Interviewer: What is the target, and where does the binder sit?

Designer: It is bS20, a small ribosomal subunit protein from Verrucomicrobiota. Our nanobody faces a helical surface mixing charged and hydrophobic side chains. All structures and outcomes here are computed, not measured in an assay.

Interviewer: The target sequence is: MANTRSALKNIRKNKTRYAQNRAISSRLKTLEKRFLSSVEDKNKDDAISHAASFISALEKSGKRNMAHINKISRKKSRCSALISGI

The starting nanobody is: DVQLVESGGGLVQPGGSLRLSCAASGRISLIAVIGWFRQAPGKEREFVVAINRLGGTDDAVSLEGRFTISRDNAKNTVYLQINSLRPEDTAVYYCASKLSVSDDFTDDPSEYDYWGQGTLVTVSS

Co-folded model of the target and the binder:
């Protein structure tokens, strides 16, 4: 009995977490594509603005651990490098 | 835009080996990941292996390491080495590129932005 109830609760919790993670991932993907599109179009002003939006959303979406902070720092550097190549 | 052109497909014997090539051109500086997918008749497109900008690789566990990816940066070309070929490896093999600021891998075909036309590998039964 307890294992069956616990399994059902875990299934519901996993579905809710999955839906939330998909929504966050979809928004981040949209912001990233907007940035990459402005780089492809060589529109430096738009690229700077979209990079700021993308990085801000990244910082709001993740846990505040060192591995996550380092990943964001690498993405900031990559965004800067792409903008500089315009 | 990124253009990808696969080559190297053909008819091979079971137990044989084959090397596929994927030549990339265009705005290749935006590419974060290049991956190989395959599609057998009547099946969905299946992830095989990928390589990222940093040289890291990720492969499908179900393929048991028989598929190895490598890259020649001077030629902007990615290779798929297929070893110990089996009849069930018969498929059209596709190269795909993911444009991203992230080097994270994905096995989801919908996350890849540009695709080649594919190259057919047939393993005789």
């Amino acid at each position: 009995m307890a294992n069956t109830r616990s399994a059902l609760k875990n299934i519901r919790k996993n579905k809710t977490r999955y839906a939330q993670n998909r929504a966050i991932s979809s928004r981040l993907k949209t912001l990233e594509k907007r940035f990459l599109s402005s780089v492809e179009d060589k529109n430096k002003d738009d690229a700077i603005s979209h990079a700021a939006s993308f990085i801000s959303a990244l910082e709001k979406s993740g846990k505040r651990n060192m591995a996550h902070i380092n990943k964001i720092s690498r993405k900031k550097s990559r965004c800067s490098a792409l903008i500089s190549g315009i | 835009d990124v253009q990808l052109v696969e080559s190297g497909g053909g008819l091979v014997q079971p137990g044989g080996s084959l090397r596929l090539s994927c030549a990339a051109s265009g705005r290749i500086s935006l590419i974060a990941v290049i991956g190989w997918f395959r599609q057998a008749p009547g099946k969905e497109r299946e992830f095989v292996v990928a390589i990222n900008r940093l040289g890291g690789t990720d492969d499908a566990v179900s393929l048991e390491g028989r598929f190895t990816i490598s890259r020649d940066n001077a030629k902007n070309t990615v290779y798929l080495q297929i070893n110990s070929l089996r009849p069930e490896d018969t498929a059209v093999y596709y190269c795909a590129s993911k444009l991203s600021v992230s080097d994270d891998f994905t096995d989801d075909p919908s996350e890849y932005d540009y695709w080649g036309q594919g190259t057919l590998v047939t393993v005789s039964s």

Numbering is sequential along each chain, with no antibody scheme. Mutations are in the binder, and each variant is compared with the incumbent, the best design so far. What does V101S in CDR3 do?

Designer: It is a predicted loss. Valine packs against the target's E32, F35, F54, K75 and R78, and its backbone hydrogen-bonds to E32. Small, polar serine probably fills that pocket poorly, and no reliable pose emerges.

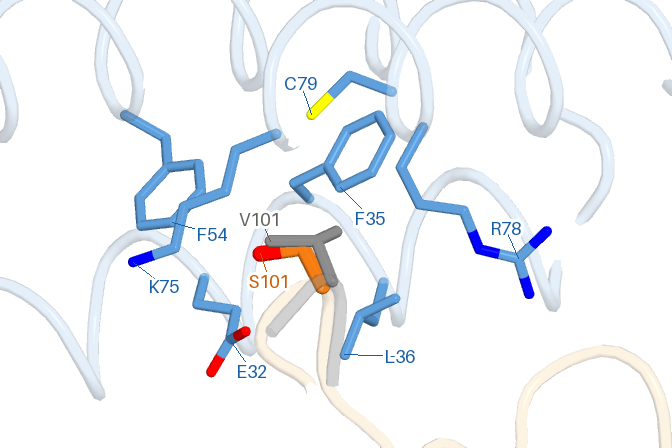
V101S on the earlier pose near E32, F35 and R78, with the old side chain gray, the new one orange and target residues blue. These views use one predicted model apiece and draw its polar contacts as dashes; a bond that most other predictions lack is treated as absent in the text.

Interviewer: And R53K, in CDR2?

Designer: That is expected to hurt. Arginine packs against the target's R78 despite their like charges. Lysine keeps the charge but lacks the flat guanidinium group, which may matter; its variant cannot be placed with confidence.

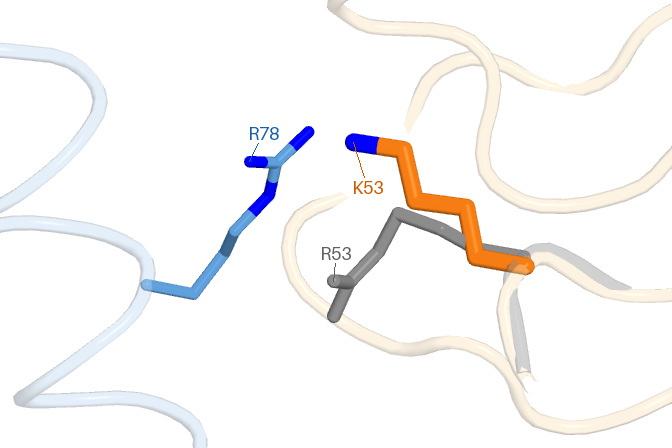
R53K on the earlier pose, beside target R78.

Interviewer: What about V101M?

Designer: It is a much poorer predicted binder, with no dependable pose. Methionine is hydrophobic but longer and more flexible than valine, so the pocket by the target's F35 seems to care about shape.

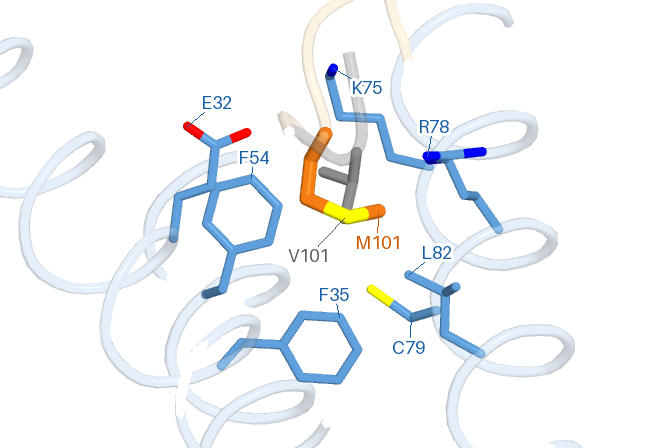
V101M with target F35, F54 and R78.

Interviewer: How does R53P fare?

Designer: It is predicted to diminish binding. Proline removes the like charge near the target's R78, yet the pose becomes uncertain. Arginine's packing may be worth more than its repulsion costs.

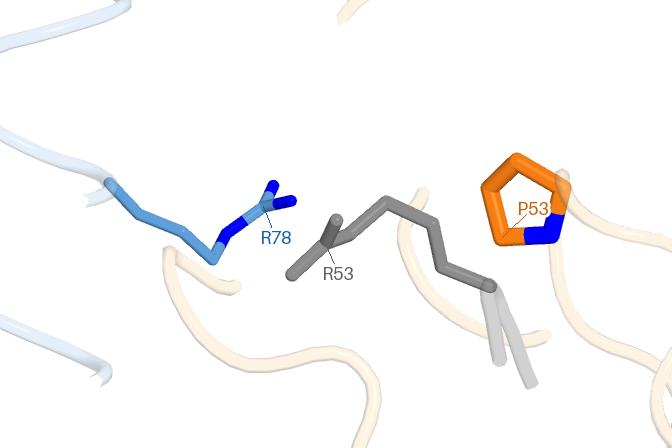
R53P beside target R78.

Interviewer: What does E111R do in CDR3?

Designer: It gives a predicted loss and no trustworthy pose. Glutamate only grazes the target's K29, but reversing the charge beside that lysine plausibly brings repulsion.

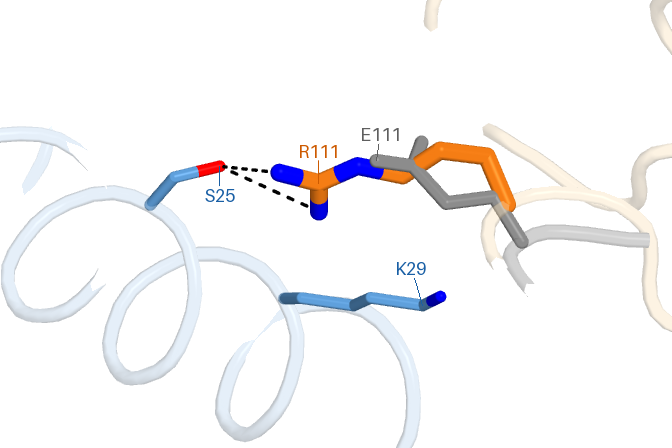
E111R near target S25 and K29.

Interviewer: And V101A?

Designer: A large predicted loss, with the pose unresolved. Alanine lacks valine's two branching methyl groups, presumably leaving a gap against the target's F35 and F54.

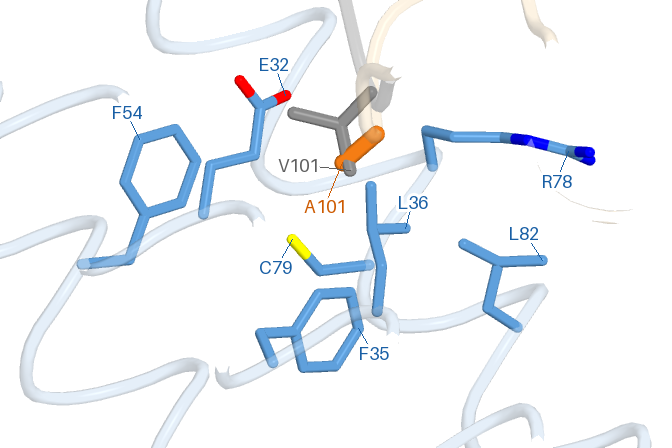
V101A with target F35, L36 and F54.

Interviewer: What about S110F, also in CDR3?

Designer: It is a predicted gain and becomes the incumbent. Serine only brushes the target's K29, whereas phenylalanine packs against R22 and S25, probably because its ring offers more surface. The pose shifts: the binder's L99 and D113 now pack against target K33, while its R27 stops packing against E40.

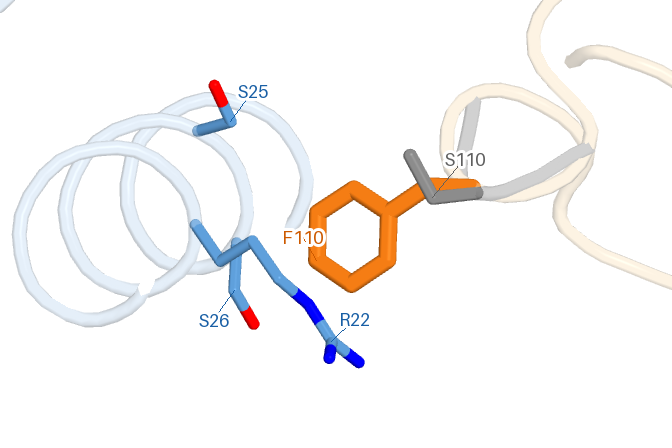
S110F near target R22, S25 and S26, with the old binder laid onto the new pose.

Interviewer: How does V101L compare?

Designer: It is expected to hurt badly. Leucine keeps valine's backbone hydrogen bonds to the target's E32 and R78, and even adds packing against E32 and F54. The contacts don't explain the loss, though the extra bulk may strain the fit.

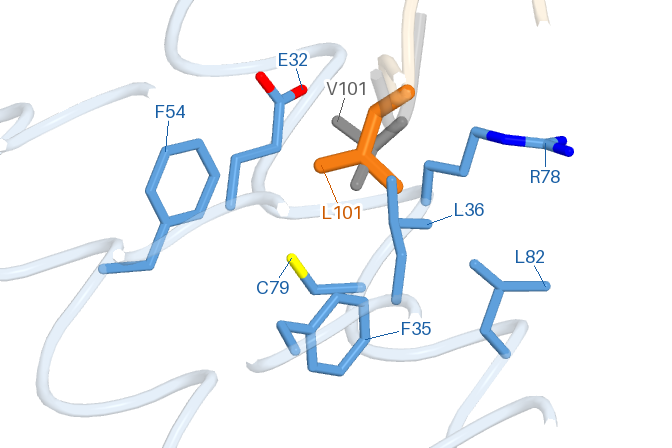
V101L with target E32, F35 and F54.

Interviewer: And S102D, next door?

Designer: That is predicted to boost binding, so it joins S110F in the incumbent. Serine hardly reaches the target's E32 and K75. Aspartate packs against K75 and forms a salt bridge with it, the likely source of the gain. The binder's R27 also regains its packing against E40.

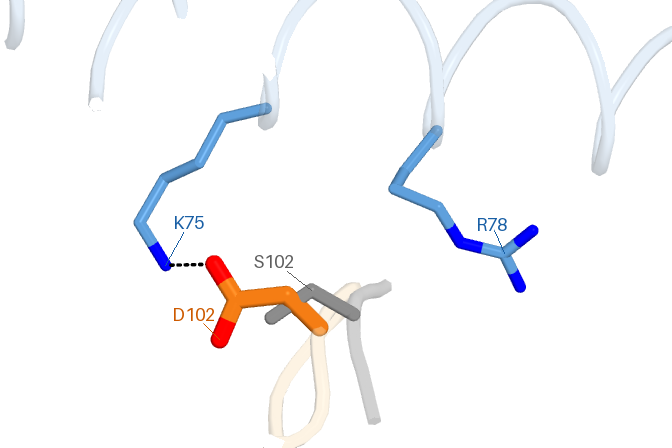
S102D near target K75 and R78.

Interviewer: What does T106N do?

Designer: Predicted binding is essentially unchanged, so the incumbent stays. Neither polar side chain makes a lasting target contact from this CDR3 position.

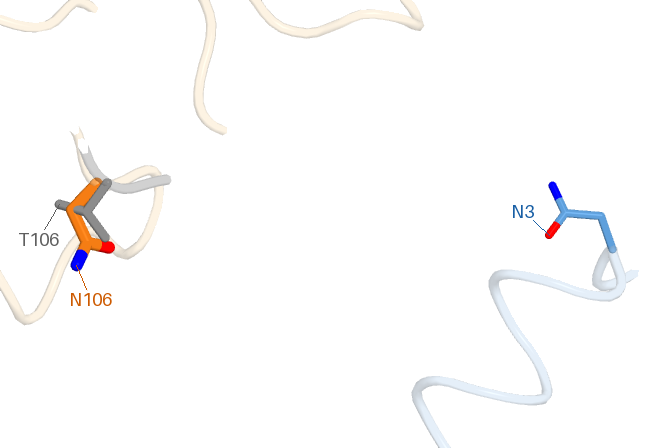
T106N with target N3.

Interviewer: What about Y112Q?

Designer: It is a far poorer predicted binder. Neither residue contacts the target steadily, but the pose shifts and the binder's F110 loses its packing against target S26. The aromatic ring may support CDR3's shape.

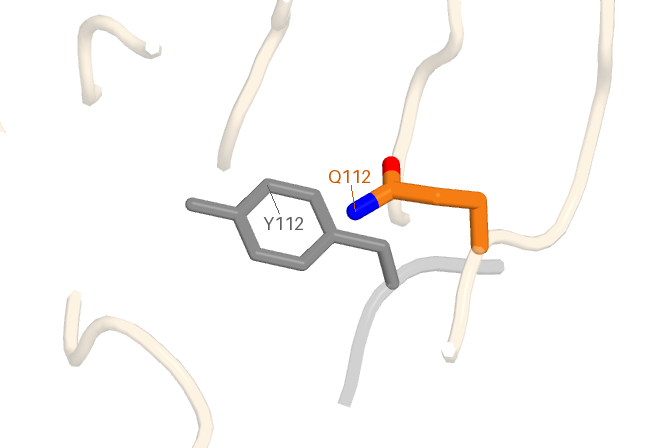
Y112Q, with no target residue close enough to draw.

Interviewer: And D107T?

Designer: It makes little predicted difference and isn't kept. Neither aspartate nor threonine holds a target contact, so this charge looks dispensable.

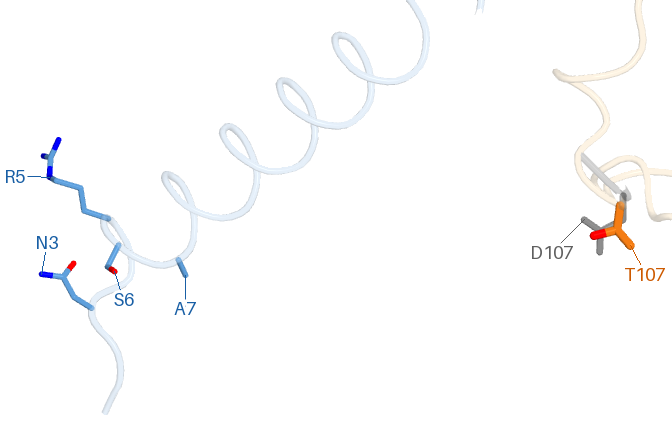
D107T with target N3, R5, S6 and A7.

Interviewer: How about D113N, further along CDR3?

Designer: It is expected to help, and enters the incumbent. Aspartate forms salt bridges with the target's K29 and K33 and packs against K33; neutral asparagine merely skims K29. However, the binder's Y114 gains a hydrogen bond to K33, and a backbone hydrogen bond to K29 passes from E111 to F110. That rearrangement may outweigh the lost bridges.

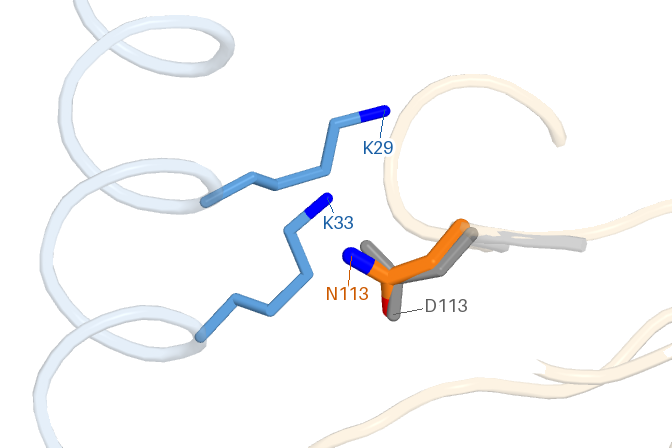
D113N near target K29 and K33.

Interviewer: What does L99P do in that loop?

Designer: It brings a predicted loss. Proline packs against the target's K33 as leucine does, but the binder's S100 loses its hydrogen bond to E32. In CDR1, L30 lets go of target L36 and E40, while R27 and S29 gain contacts. Proline's rigid backbone may distort the loop.

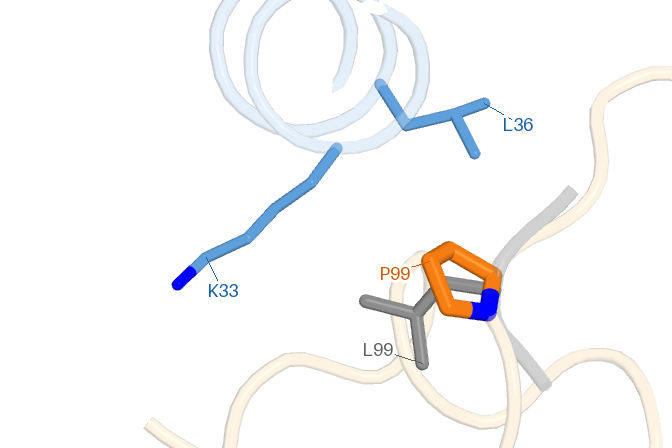
L99P near target K33 and L36.

Interviewer: And E111D?

Designer: The prediction is about level, so glutamate stays. Both acids lightly touch the target's K29, and keeping the charge seems tolerated. The binder's D108 gains a salt bridge with target R22, without evident benefit.

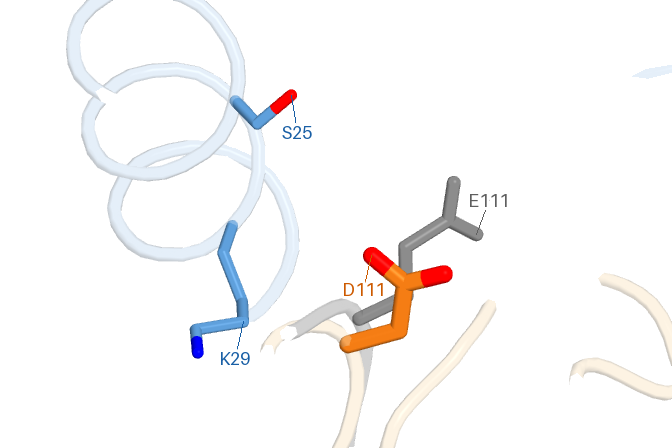
E111D near target S25 and K29.

Interviewer: What about Y112W?

Designer: No real change is predicted, and it isn't adopted. In this incumbent, tyrosine's backbone hydrogen-bonds to the target's K29, and tryptophan's does too. The tolerance fits a supporting role for an aromatic ring.

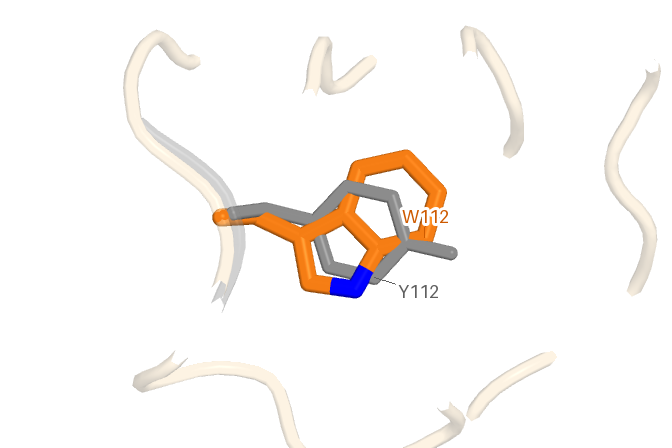
Y112W, with no target residue within drawing range.

Interviewer: How does V101D fare?

Designer: It is predicted to diminish binding sharply, leaving no credible pose. Valine here packs against the target's F35, L36, K75, R78 and L82. Burying a charge among them is probably costly, even with basic residues nearby.

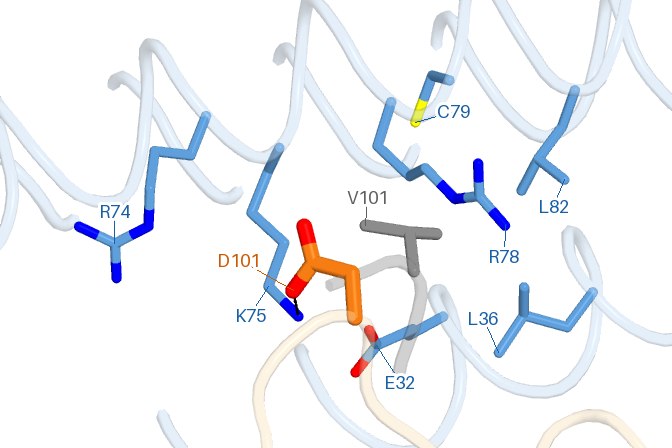
V101D with target L36, K75, R78 and L82.

Interviewer: And L99Y?

Designer: It is predicted to bind about equally well, so leucine stays. Tyrosine also packs against the target's K33. The binder's D1 gains a salt bridge with K33, while its K98 nears the like-charged target K75, perhaps offsetting that.

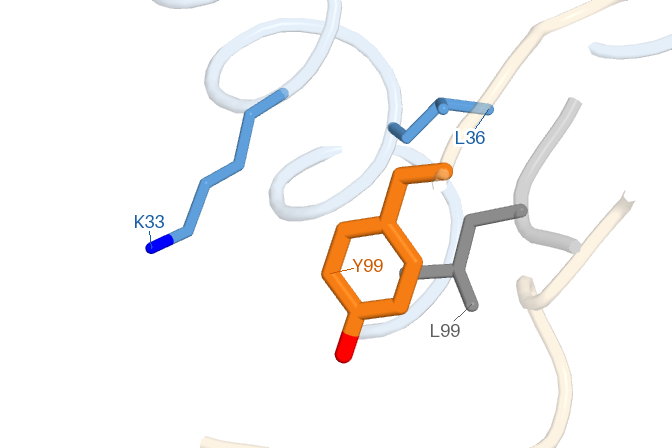
L99Y near target K33 and L36.

Interviewer: Which design is best overall?

Designer: The one carrying S102D, S110F and D113N. It is a far better predicted binder than the start, though its modelled interface is only moderately certain.

Its sequence is: DVQLVESGGGLVQPGGSLRLSCAASGRISLIAVIGWFRQAPGKEREFVVAINRLGGTDDAVSLEGRFTISRDNAKNTVYLQINSLRPEDTAVYYCASKLSVDDDFTDDPFEYNYWGQGTLVTVSS

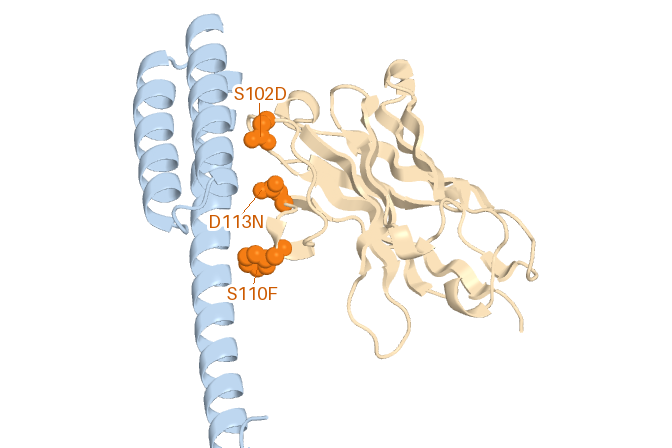
The final complex, with the target pale blue, the binder pale orange and the changed side chains as orange spheres.

Interviewer: So what does this target want from a binder?

Designer: The predictions favor a compact valine at binder position 101, against the target's F35, L36 and L82, with backbone hydrogen bonds to E32 and R78. Around it, they favor aspartate at 102 for target K75, phenylalanine at 110 against R22, S25 and S26, and asparagine over aspartate at 113. Position 112 seems to need an aromatic ring, and 99 accepts leucine or tyrosine against K33.

The modelled interface also uses the binder's S100 to hydrogen-bond with E32 and K75, D104 to pair with R74, and Y114 to reach K33. In CDR1, R27, S29 and L30 cover the target's L36, E40 and D41.

The predictions argue against smaller, larger or charged replacements for V101, lysine or proline at 53, proline at 99, arginine at 111 and glutamine at 112. They favor a close fit and well-placed charges over simply adding contacts.